User: The target is the DUF1801 domain-containing protein from Myroides pelagicus.

Target sequence: MSELDNYYLKKEEPLRGCLLSLRKLILKQDKQVWETTKWGGPCFMYRNRMFCFLAIDKKSKNPYLLLVEGNRLTNPLLETGNRTRMKSYPVALEEDIAVVIVEEIIQEALALYWNGIVSTK

Starting nanobody, numbered sequentially along its chain: QVQLQESGGGLVQPGGSLRLSCAASGFIGSIKLMRWYRQAPGEEREFVAFIMRRSSSTNYADSVKGRFTISRDNGKNTLYLQMNSLKPEDTAVYFCVARLRSGSESWGQGTQVTVSS

Predicted starting complex, target first:
Amino acid sequence: MSELDNYYLKKEEPLRGCLLSLRKLILKQDKQVWETTKWGGPCFMYRNRMFCFLAIDKKSKNPYLLLVEGNRLTNPLLETGNRTRMKSYPVALEEDIAVVIVEEIIQEALALYWNGIVSTK
Amino acid sequence: QVQLQESGGGLVQPGGSLRLSCAASGFIGSIKLMRWYRQAPGEEREFVAFIMRRSSSTNYADSVKGRFTISRDNGKNTLYLQMNSLKPEDTAVYFCVARLRSGSESWGQGTQVTVSS
């Protein structure tokens, strides 16, 4: 069992189930998406570039997606907060995951890399 | 399973405008996002713009940002590219491309845009 698997399995429900579902949704969007650990949490790579983190908000305890090239994304559901580059998409633990919305957000982020807006060479 | 047909290309002077259209047919429910690419003679294909099917979020290559607008007709499965302030370097064959749910891509035949004085 990997260090990354342990990160997820240490969490209590309902957080653990939500994080595992988000992990699966992200990994299935493209064959060249893979997962590693950065700064103590899950980081999703496209080829050699980071594109998304899965994190937990300290106050609300809700998970959120953190999109590395967020300042290049125009999806209105993404939140800037006080960041200059990255944007977040919060996921409420009390609600079912909006799979279609999450998939579209991940694909929009990946499209920056697919189309060379963010270099992967 | 998805067929794409571009139209609206032509000859235009520098500073002019054109609007390209791309009609999608077939199993269009499988489309996740649509794009415009272009290819000038002797060059590799160049990304121009994309639009997301559900949210209509858009993105552009730096070379066309502010001059080109990608859009689609919600009820008609038609993708558009409004090209303003055209320059000779915009001369290319323009392709409509759909990325499908499977991850595969469907390409149109292309429409020629020529910008010359």
């Amino acid at each position: 069992m990997s260090e990354l698997d342990n990160y997820y399995l240490k969490k209590e429900e309902p957080l653990r189930g939500c994080l595992l579902s988000l992990r699966k949704l992200i990994l299935k969007q493209d064959k060249q998406v893979w997962e590693t650990t950065k700064w103590g949490g899950p980081c999703f790579m496209y080829r050699n570039r980071m594109f998304c983190f899965l994190a937990i908000d300290k106050k609300s305890k809700n998970p959120y997606l953190l999109l590395v090239e967020g300042n290049r994304l125009t999806n209105p559901l993404l939140e800037t907060g006080n960041r200059t580059r990255m944007k977040s998409y919060p996921v409420a633990l009390e609600e079912d995951i909006a799979v279609v919305i999450v998939e579209e957000i991940i694909q929009e982020a990946l499209a920056l890399y697919w189309n060379g807006i963010v270099s992967t060479k | 399973q998805v067929q794409l047909q571009e139209s609206g290309g032509g000859l235009v002077q520098p500073g002019g405008s054109l609007r390209l259209s791309c009609a999608a047919s077939g199993f269009i429910g499988s489309i996740k996002l649509m794009r415009w690419y272009r290819q000038a003679p002797g060059e590799e294909r160049e990304f121009v713009a994309f639009i997301m099917r559900r949210s209509s979020s858009t993105n552009y290559a730096d070379s066309v940002k502010g001059r080109f607008t990608i859009s689609r007709d919600n009820g008609k499965n038609t993708l558009y590219l409004q090209m303003n302030s055209l320059k000779p370097e915009d001369t290319a064959v323009y392709f409509c491309v759909a990325r499908l749910r499977s991850g595969s891509e469907s390409w149109g035949q292309g429409t020629q845009v020529t910008v010359s004085s």

All structures and binding effects here come from computed models, not measurements.

How does the S55Y mutant compare with the starting nanobody in predicted affinity?

Advisor: It is predicted to outperform it and becomes the reference. In CDR2, Ser55 offers only a backbone hydrogen bond to the target's Glu104. Tyrosine keeps that bond and lies against Glu104 and the target's loop residues Pro76 and Leu77, probably burying nonpolar surface that serine cannot reach. The binder's Ser57 also gains a hydrogen bond to target Glu108.

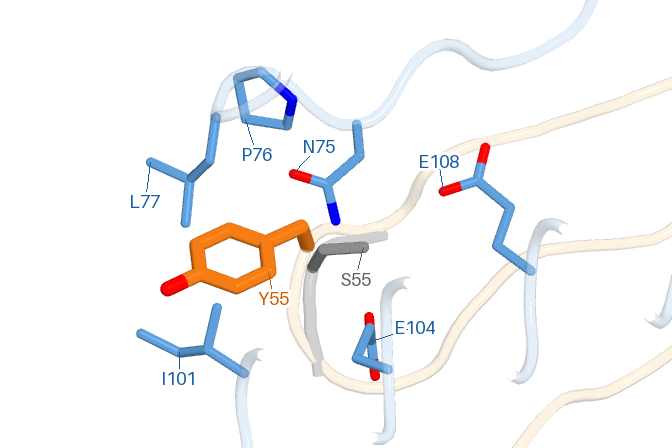
S55Y near Pro76, Leu77 and Glu104, with the old side chain gray, the new one orange and target residues blue. Only one of the repeated predictions is pictured each time, with dashes for its possible hydrogen bonds; the text goes by what most predictions agree on, which may be fewer bonds.

User: True or false: R54S weakens predicted binding.

Advisor: True, it is predicted to be far weaker, so the reference stays. Arg54 in CDR2 rests against the target's Val100 and Glu104. Serine keeps the backbone hydrogen bond to Glu104 and adds another, but loses that packing. Removing a positive charge beside a glutamate may also hurt in this setting.

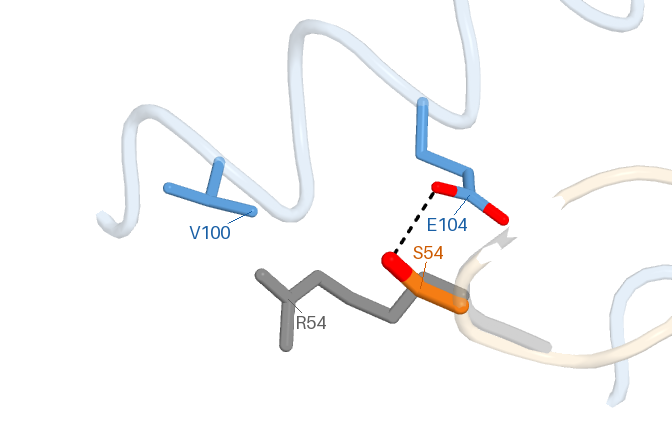
R54S beside the target's Val100 and Glu104.

User: If we swap in L33M, does the modelled hold on the target change?

Advisor: Yes, it improves, and this mutant is the new reference. Leu33 in CDR1 contacts the target's Trp114, while the longer, flexible methionine also reaches Ala111. Fuller coverage of this hydrophobic patch seems to outweigh a lost salt bridge between binder Arg99 and target Asp30.

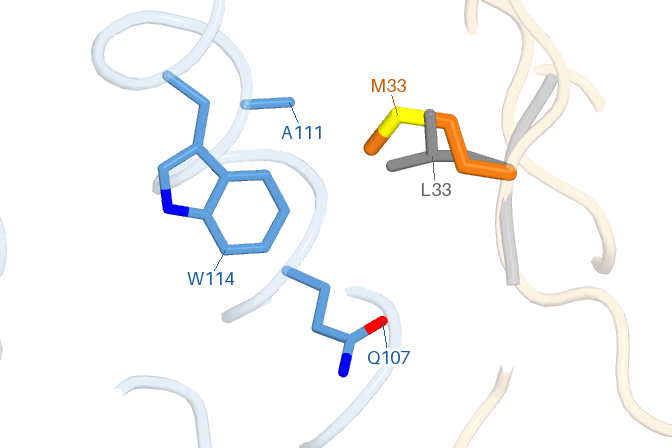
L33M with the target's Ala111 and Trp114.

User: Judge R35K with Y55R: does predicted binding drop?

Advisor: No, it is expected to hold steady, and the reference is unchanged. Lysine preserves the hydrogen bond from CDR1's Arg35 to the target's Asn115. Arg55 gives up target Pro76 but still meets Leu77 and forms a salt bridge with Glu104, perhaps an even trade.

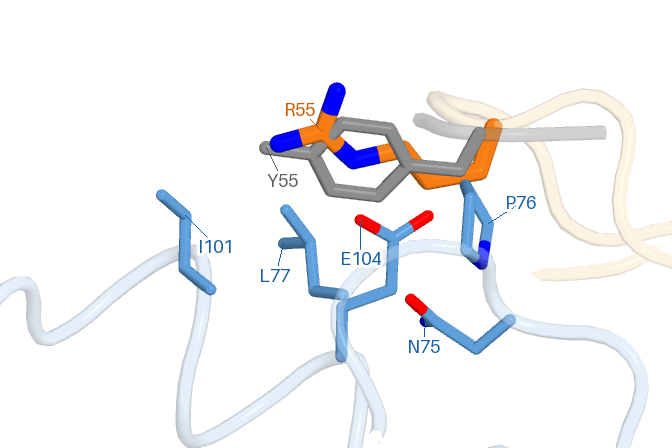
Y55R near the target's Pro76, Leu77 and Glu104.

User: How would K32N with R54S change engagement in the model?

Advisor: Predicted engagement strengthens, and both mutations carry forward. Lys32 in CDR1 only grazes the target's Glu103 and Gln107, whereas asparagine hydrogen-bonds to Gln107. Ser54 again trades packing for an extra bond to target Glu104, whose backbone hydrogen bond with binder Tyr55 gives way to one with Arg53. R54S alone did badly before Met33 arrived, so its effect apparently depends on its surroundings. K32N is not tested alone.

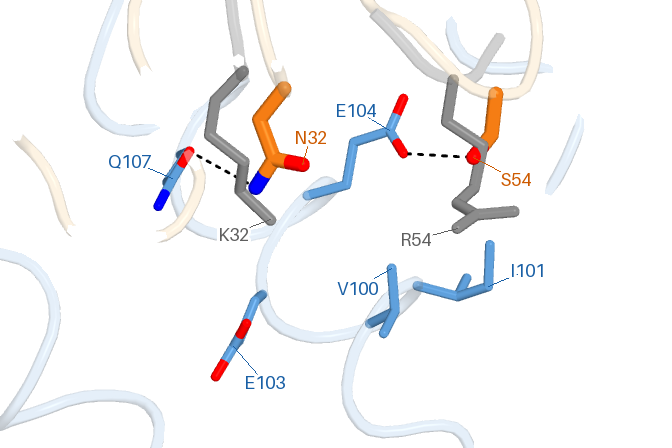
K32N and R54S by the target's Val100, Glu103, Glu104 and Gln107.

User: Claim: M52S with Y55L is a better predicted binder than the reference. Agree or disagree?

Advisor: Disagree; it is predicted to bind far worse and is dropped. In CDR2, Met52 lies across the target's Glu104 and Glu108, and Tyr55 covers Pro76 and Leu77. Shrinking both may remove too much support, but the mutant has no reliable modelled placement, so its contacts are unknown.

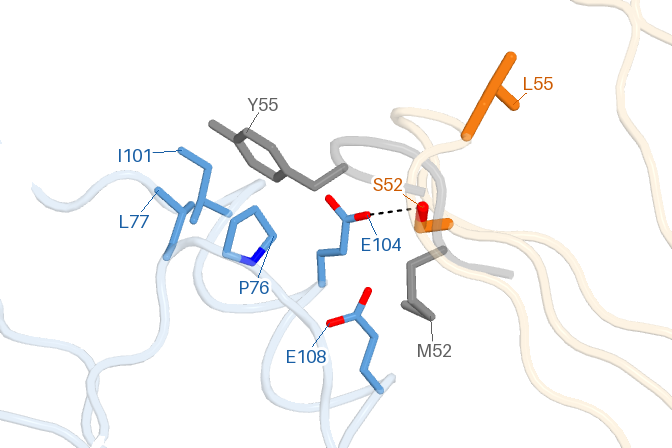
M52S and Y55L with the target's Pro76, Leu77, Glu104 and Glu108.

User: How does R99Q with R101V compare in predicted affinity?

Advisor: It is predicted to fall short of the reference. In CDR3, Arg99 leans on the target's Trp114 and Arg101 forms a salt bridge with Glu103. Gln99 only brushes Trp114, and both new residues skim target Gln107. Shorter, neutral side chains lose both interactions, though either loss could be responsible.

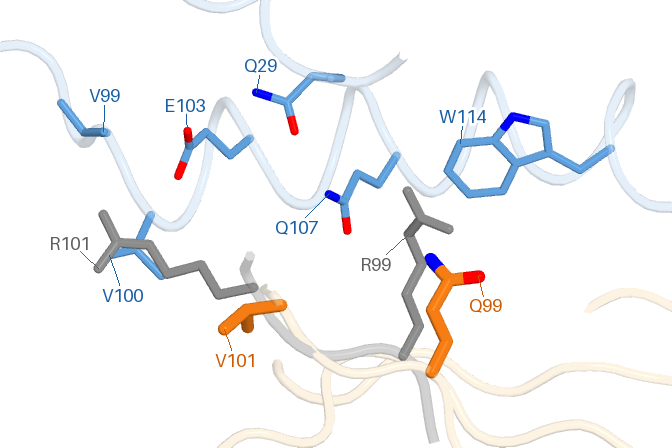
R99Q and R101V near the target's Glu103, Gln107 and Trp114.

User: True or false: S104T makes the predicted binding weaker.

Advisor: False; computed binding hardly shifts, and Ser104 stays. Neither serine nor threonine at this CDR3 position makes lasting contact with the target, so the extra methyl group probably has nothing to act on.

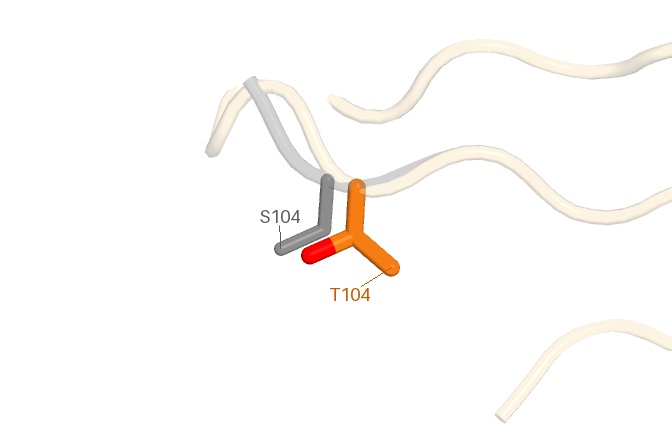
S104T, with no target residue close enough to draw.

User: If we swap in G29S, does the model show a different hold?

Advisor: Not really; the prediction is about the same, and Gly29 stays. This CDR1 position makes no consistent target contact before or after, and the loop seems to tolerate a small side chain.

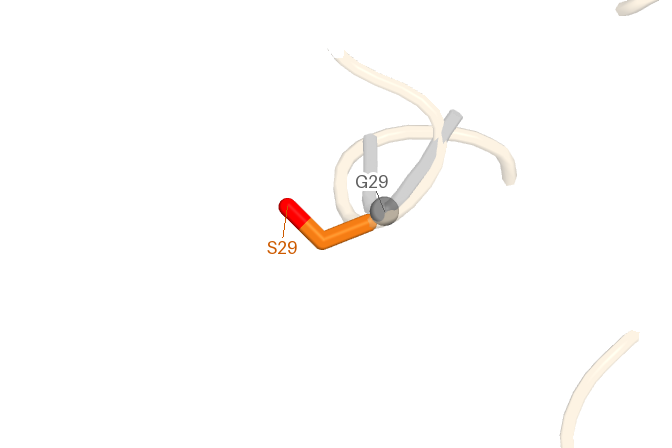
G29S, with no target residue within drawing range.

User: Judge Y55F with N59S: does predicted binding drop?

Advisor: Yes, it drops in the model, so neither is kept. Phenylalanine retains the tyrosine's contacts with target Pro76 and Leu77. Asn59 in CDR2 hydrogen-bonds to the backbone of the target's Arg72 and sits against Ile117, while the shorter serine only grazes them. That makes position 59 the likelier cause, though it is not isolated.

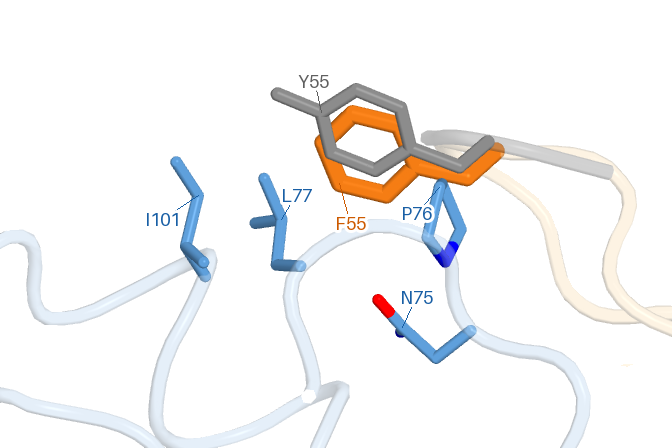
Y55F beside the target's Pro76 and Leu77.

User: How would S57R with N59G change modelled engagement?

Advisor: It is predicted to weaken sharply, and the reference stands. Ser57 in CDR2 nestles against the target's Thr74 and Asn75 and hydrogen-bonds to Glu108. Arginine may crowd that spot, while glycine removes the amide that bonds to target Arg72. These are inferences, since the model cannot place this mutant with confidence.

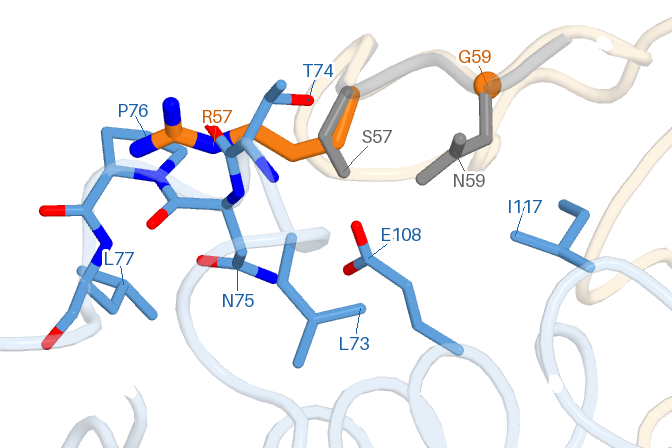
S57R and N59G overlaid on the reference pose, near the target's Thr74, Asn75, Glu108 and Ile117.

User: Claim: F50Y with M52K has better predicted binding than the reference. Agree or disagree?

Advisor: Disagree; it is expected to bind much worse and is set aside. Phe50 in CDR2 contacts the target's Glu108 and Ala111, and Met52 contacts Glu104 and Glu108. Burying a hydroxyl and a charge there may be costly, even beside glutamates, but no dependable bound structure emerges to check this.

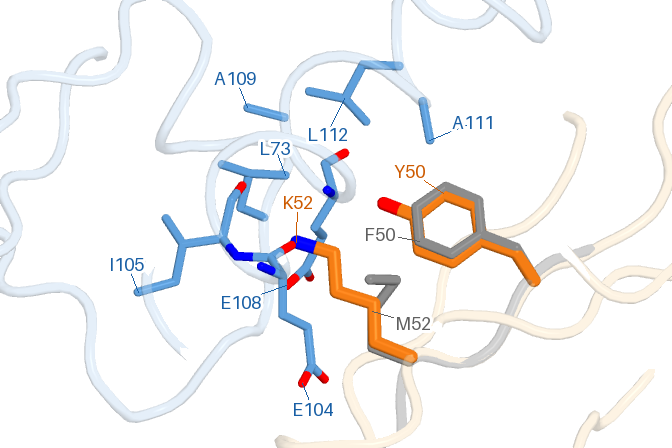
F50Y and M52K overlaid on the reference pose, near the target's Glu104, Glu108 and Ala111.

User: How does R101P with E105D compare in predicted affinity?

Advisor: It is predicted to outperform the reference and replaces it. Proline gives up Arg101's salt bridge to target Glu103, and neither new CDR3 residue holds a target contact, nor did Glu105. Elsewhere, binder Asn32 gains contact with target Glu104, Phe50 with Ile117 and Met52 with Gln107. A reshaped CDR3 might seat the binder better, but the mutated residues' own contacts do not explain the gain.

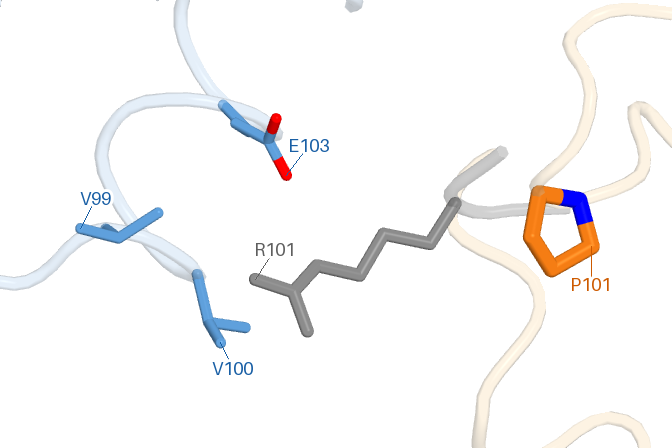
R101P near the target's Val99, Val100 and Glu103.

User: True or false: R35A with S57K weakens predicted binding.

Advisor: True, it is predicted to be far weaker and is discarded. Alanine cannot make Arg35's hydrogen bond to target Asn115. Lys57 touches the target's Thr74, Asn75 and Glu108 but lacks serine's hydrogen bond to Glu108. The reference's salt bridge between binder Arg53 and target Glu104 also disappears, so several polar losses may add up.

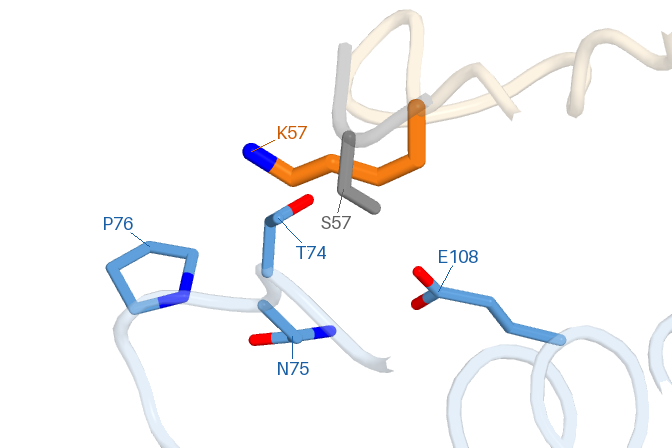
S57K among the target's Thr74, Asn75 and Glu108.

User: If we swap in S54A with S57N, does the modelled hold change?

Advisor: Yes, it is predicted to loosen, so both serines stay. Ala54 keeps the backbone bond to target Glu104 but has no hydroxyl for the second one. Asn57 bonds to target Thr74 as well as Glu108, yet binder Asn32 loses contact with Glu104 and Arg53 loses its salt bridge. The extra bond apparently cannot offset the thinner network around Glu104.

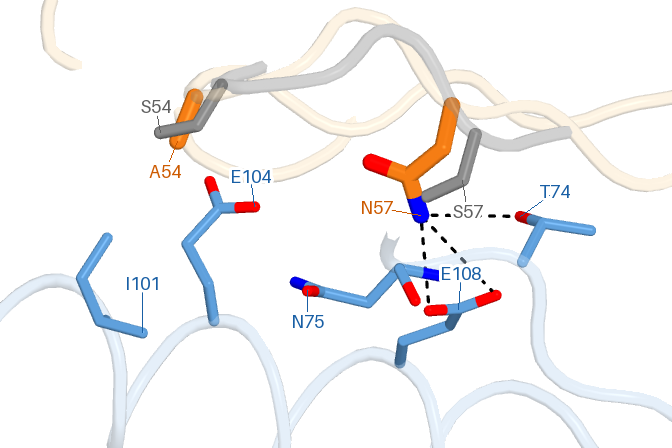
S54A and S57N with the target's Thr74, Glu104 and Glu108.

User: Judge F50A with Y55T: does predicted binding drop?

Advisor: Yes, it drops steeply in the model, and the reference stays. Phe50 spans the target's Glu108, Ala111, Leu112 and Ile117, and alanine holds none of them. Thr55 loses target Pro76 and only skims Leu77. Removing both rings probably leaves gaps, and the binder's Asn32, Met52 and Arg53 lose interactions too.

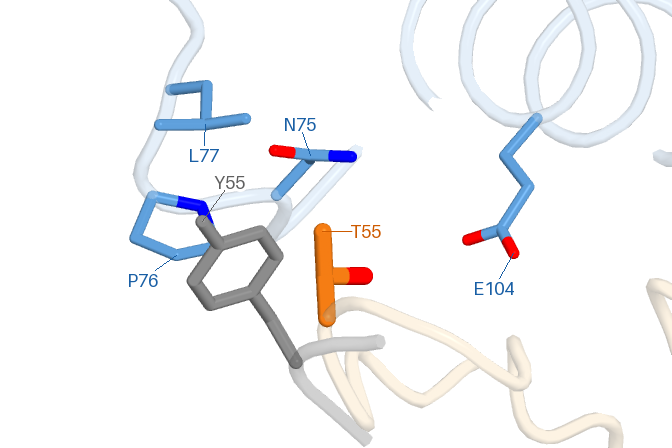
Y55T near the target's Asn75, Pro76, Leu77 and Glu104.

User: How would S57T change modelled engagement?

Advisor: It is predicted to weaken, so Ser57 remains. Threonine keeps the hydrogen bond to target Glu108 but shifts its contact from Thr74 to Asn75, and the binder's neighboring Thr58 loses its backbone hydrogen bond to Thr74. Even one extra methyl seems to disturb the fit against this target loop.

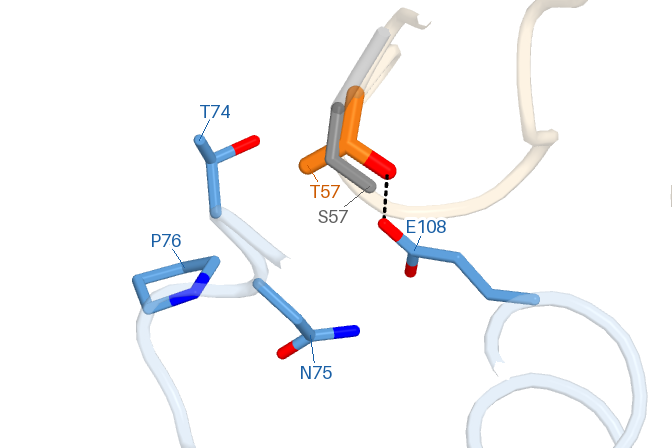
S57T beside the target's Thr74, Asn75 and Glu108.

User: Claim: Y55M with N59T beats the reference in predicted binding. Agree or disagree?

Advisor: Disagree; it is predicted to bind worse and is not kept. Methionine still covers target Pro76 and Leu77 and adds Asn75. Thr59, like serine earlier, loses the bond to the target's Arg72 backbone and only brushes Ile117. Binder Phe50 also loses Ile117, and Ser57 loses Thr74. Suspicion again falls on position 59, though two mutations are involved.

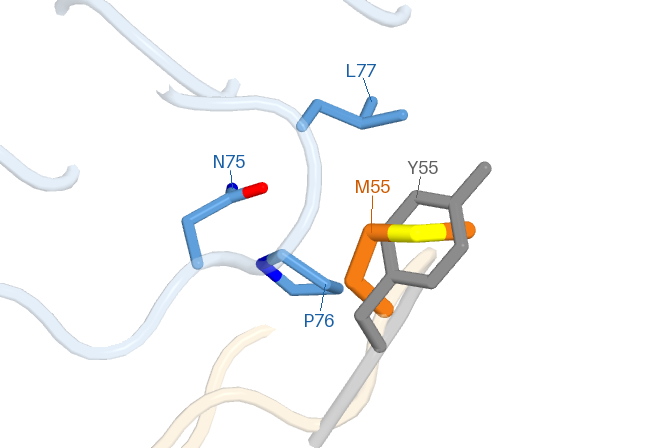
Y55M with the target's Asn75, Pro76 and Leu77.

User: How does R99T compare in predicted affinity?

Advisor: It is predicted to fall short, so Arg99 stays. In this reference, the arginine hydrogen-bonds to the backbone of target Gln29 and lies against Trp114, a typical partner for its flat, charged end. Threonine keeps neither contact, probably for lack of reach, and binder Phe50 loses target Ile117.

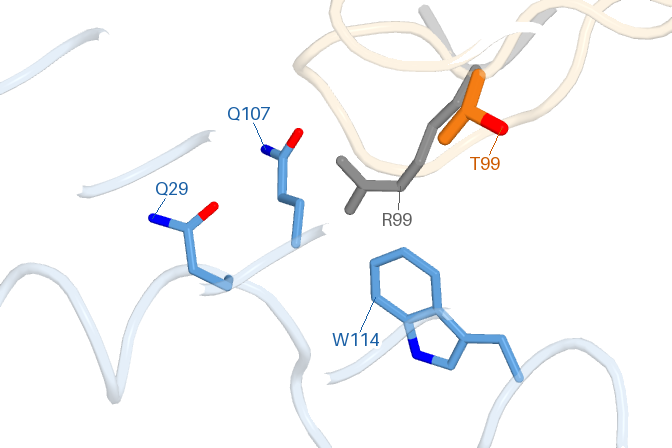
R99T near the target's Gln29, Gln107 and Trp114.

User: Which design comes out best overall?

Advisor: The one carrying K32N, L33M, R54S, S55Y, R101P and E105D. It is predicted to bind far better than the start, with a confidently modelled interface.

Final sequence: QVQLQESGGGLVQPGGSLRLSCAASGFIGSINMMRWYRQAPGEEREFVAFIMRSYSSTNYADSVKGRFTISRDNGKNTLYLQMNSLKPEDTAVYFCVARLPSGSDSWGQGTQVTVSS

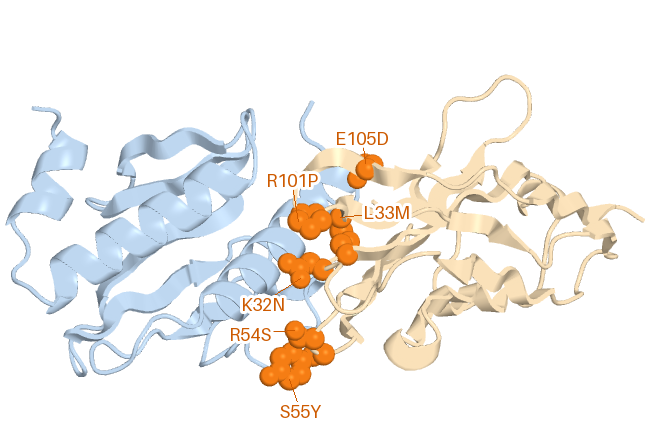
The final complex, with the target pale blue, the binder pale orange and side chains that differ from the start as orange spheres.

User: What does this target want from a binder?

Advisor: The predictions favor nonpolar cover along the target's helix from Glu104 to Asn115 and its nearby loops, with CDR2 supplying most of the interface. That means binder Phe50 against Ala111, Leu112 and Ile117, Met52 against Gln107 and Glu108, and Met33 against Ala111 and Trp114. Position 55 suits a large side chain, such as tyrosine, that reaches the target's Pro76 and Leu77.

They also favor well-placed polar groups. Binder Asn32 bonds to target Gln107, Arg53 and Ser54 to Glu104, and a small Ser57 to Glu108. Asn59 reaches the target's Arg72 backbone, and a long Arg99 reaches Gln29 and Trp114. Target Asn115 takes hydrogen bonds from Arg35, where lysine appears tolerable, and from framework Tyr37, with framework Phe47 alongside.

The predictions argue against enlarging binder position 57, shortening 99 or introducing Ser54 without its accompanying changes. Less certainly, because the mutations come in pairs, they disfavor small residues at 35 and 59, and small or more polar ones at 50 and 52. Conservative changes at binder positions 29 and 104, away from the target, make little predicted difference.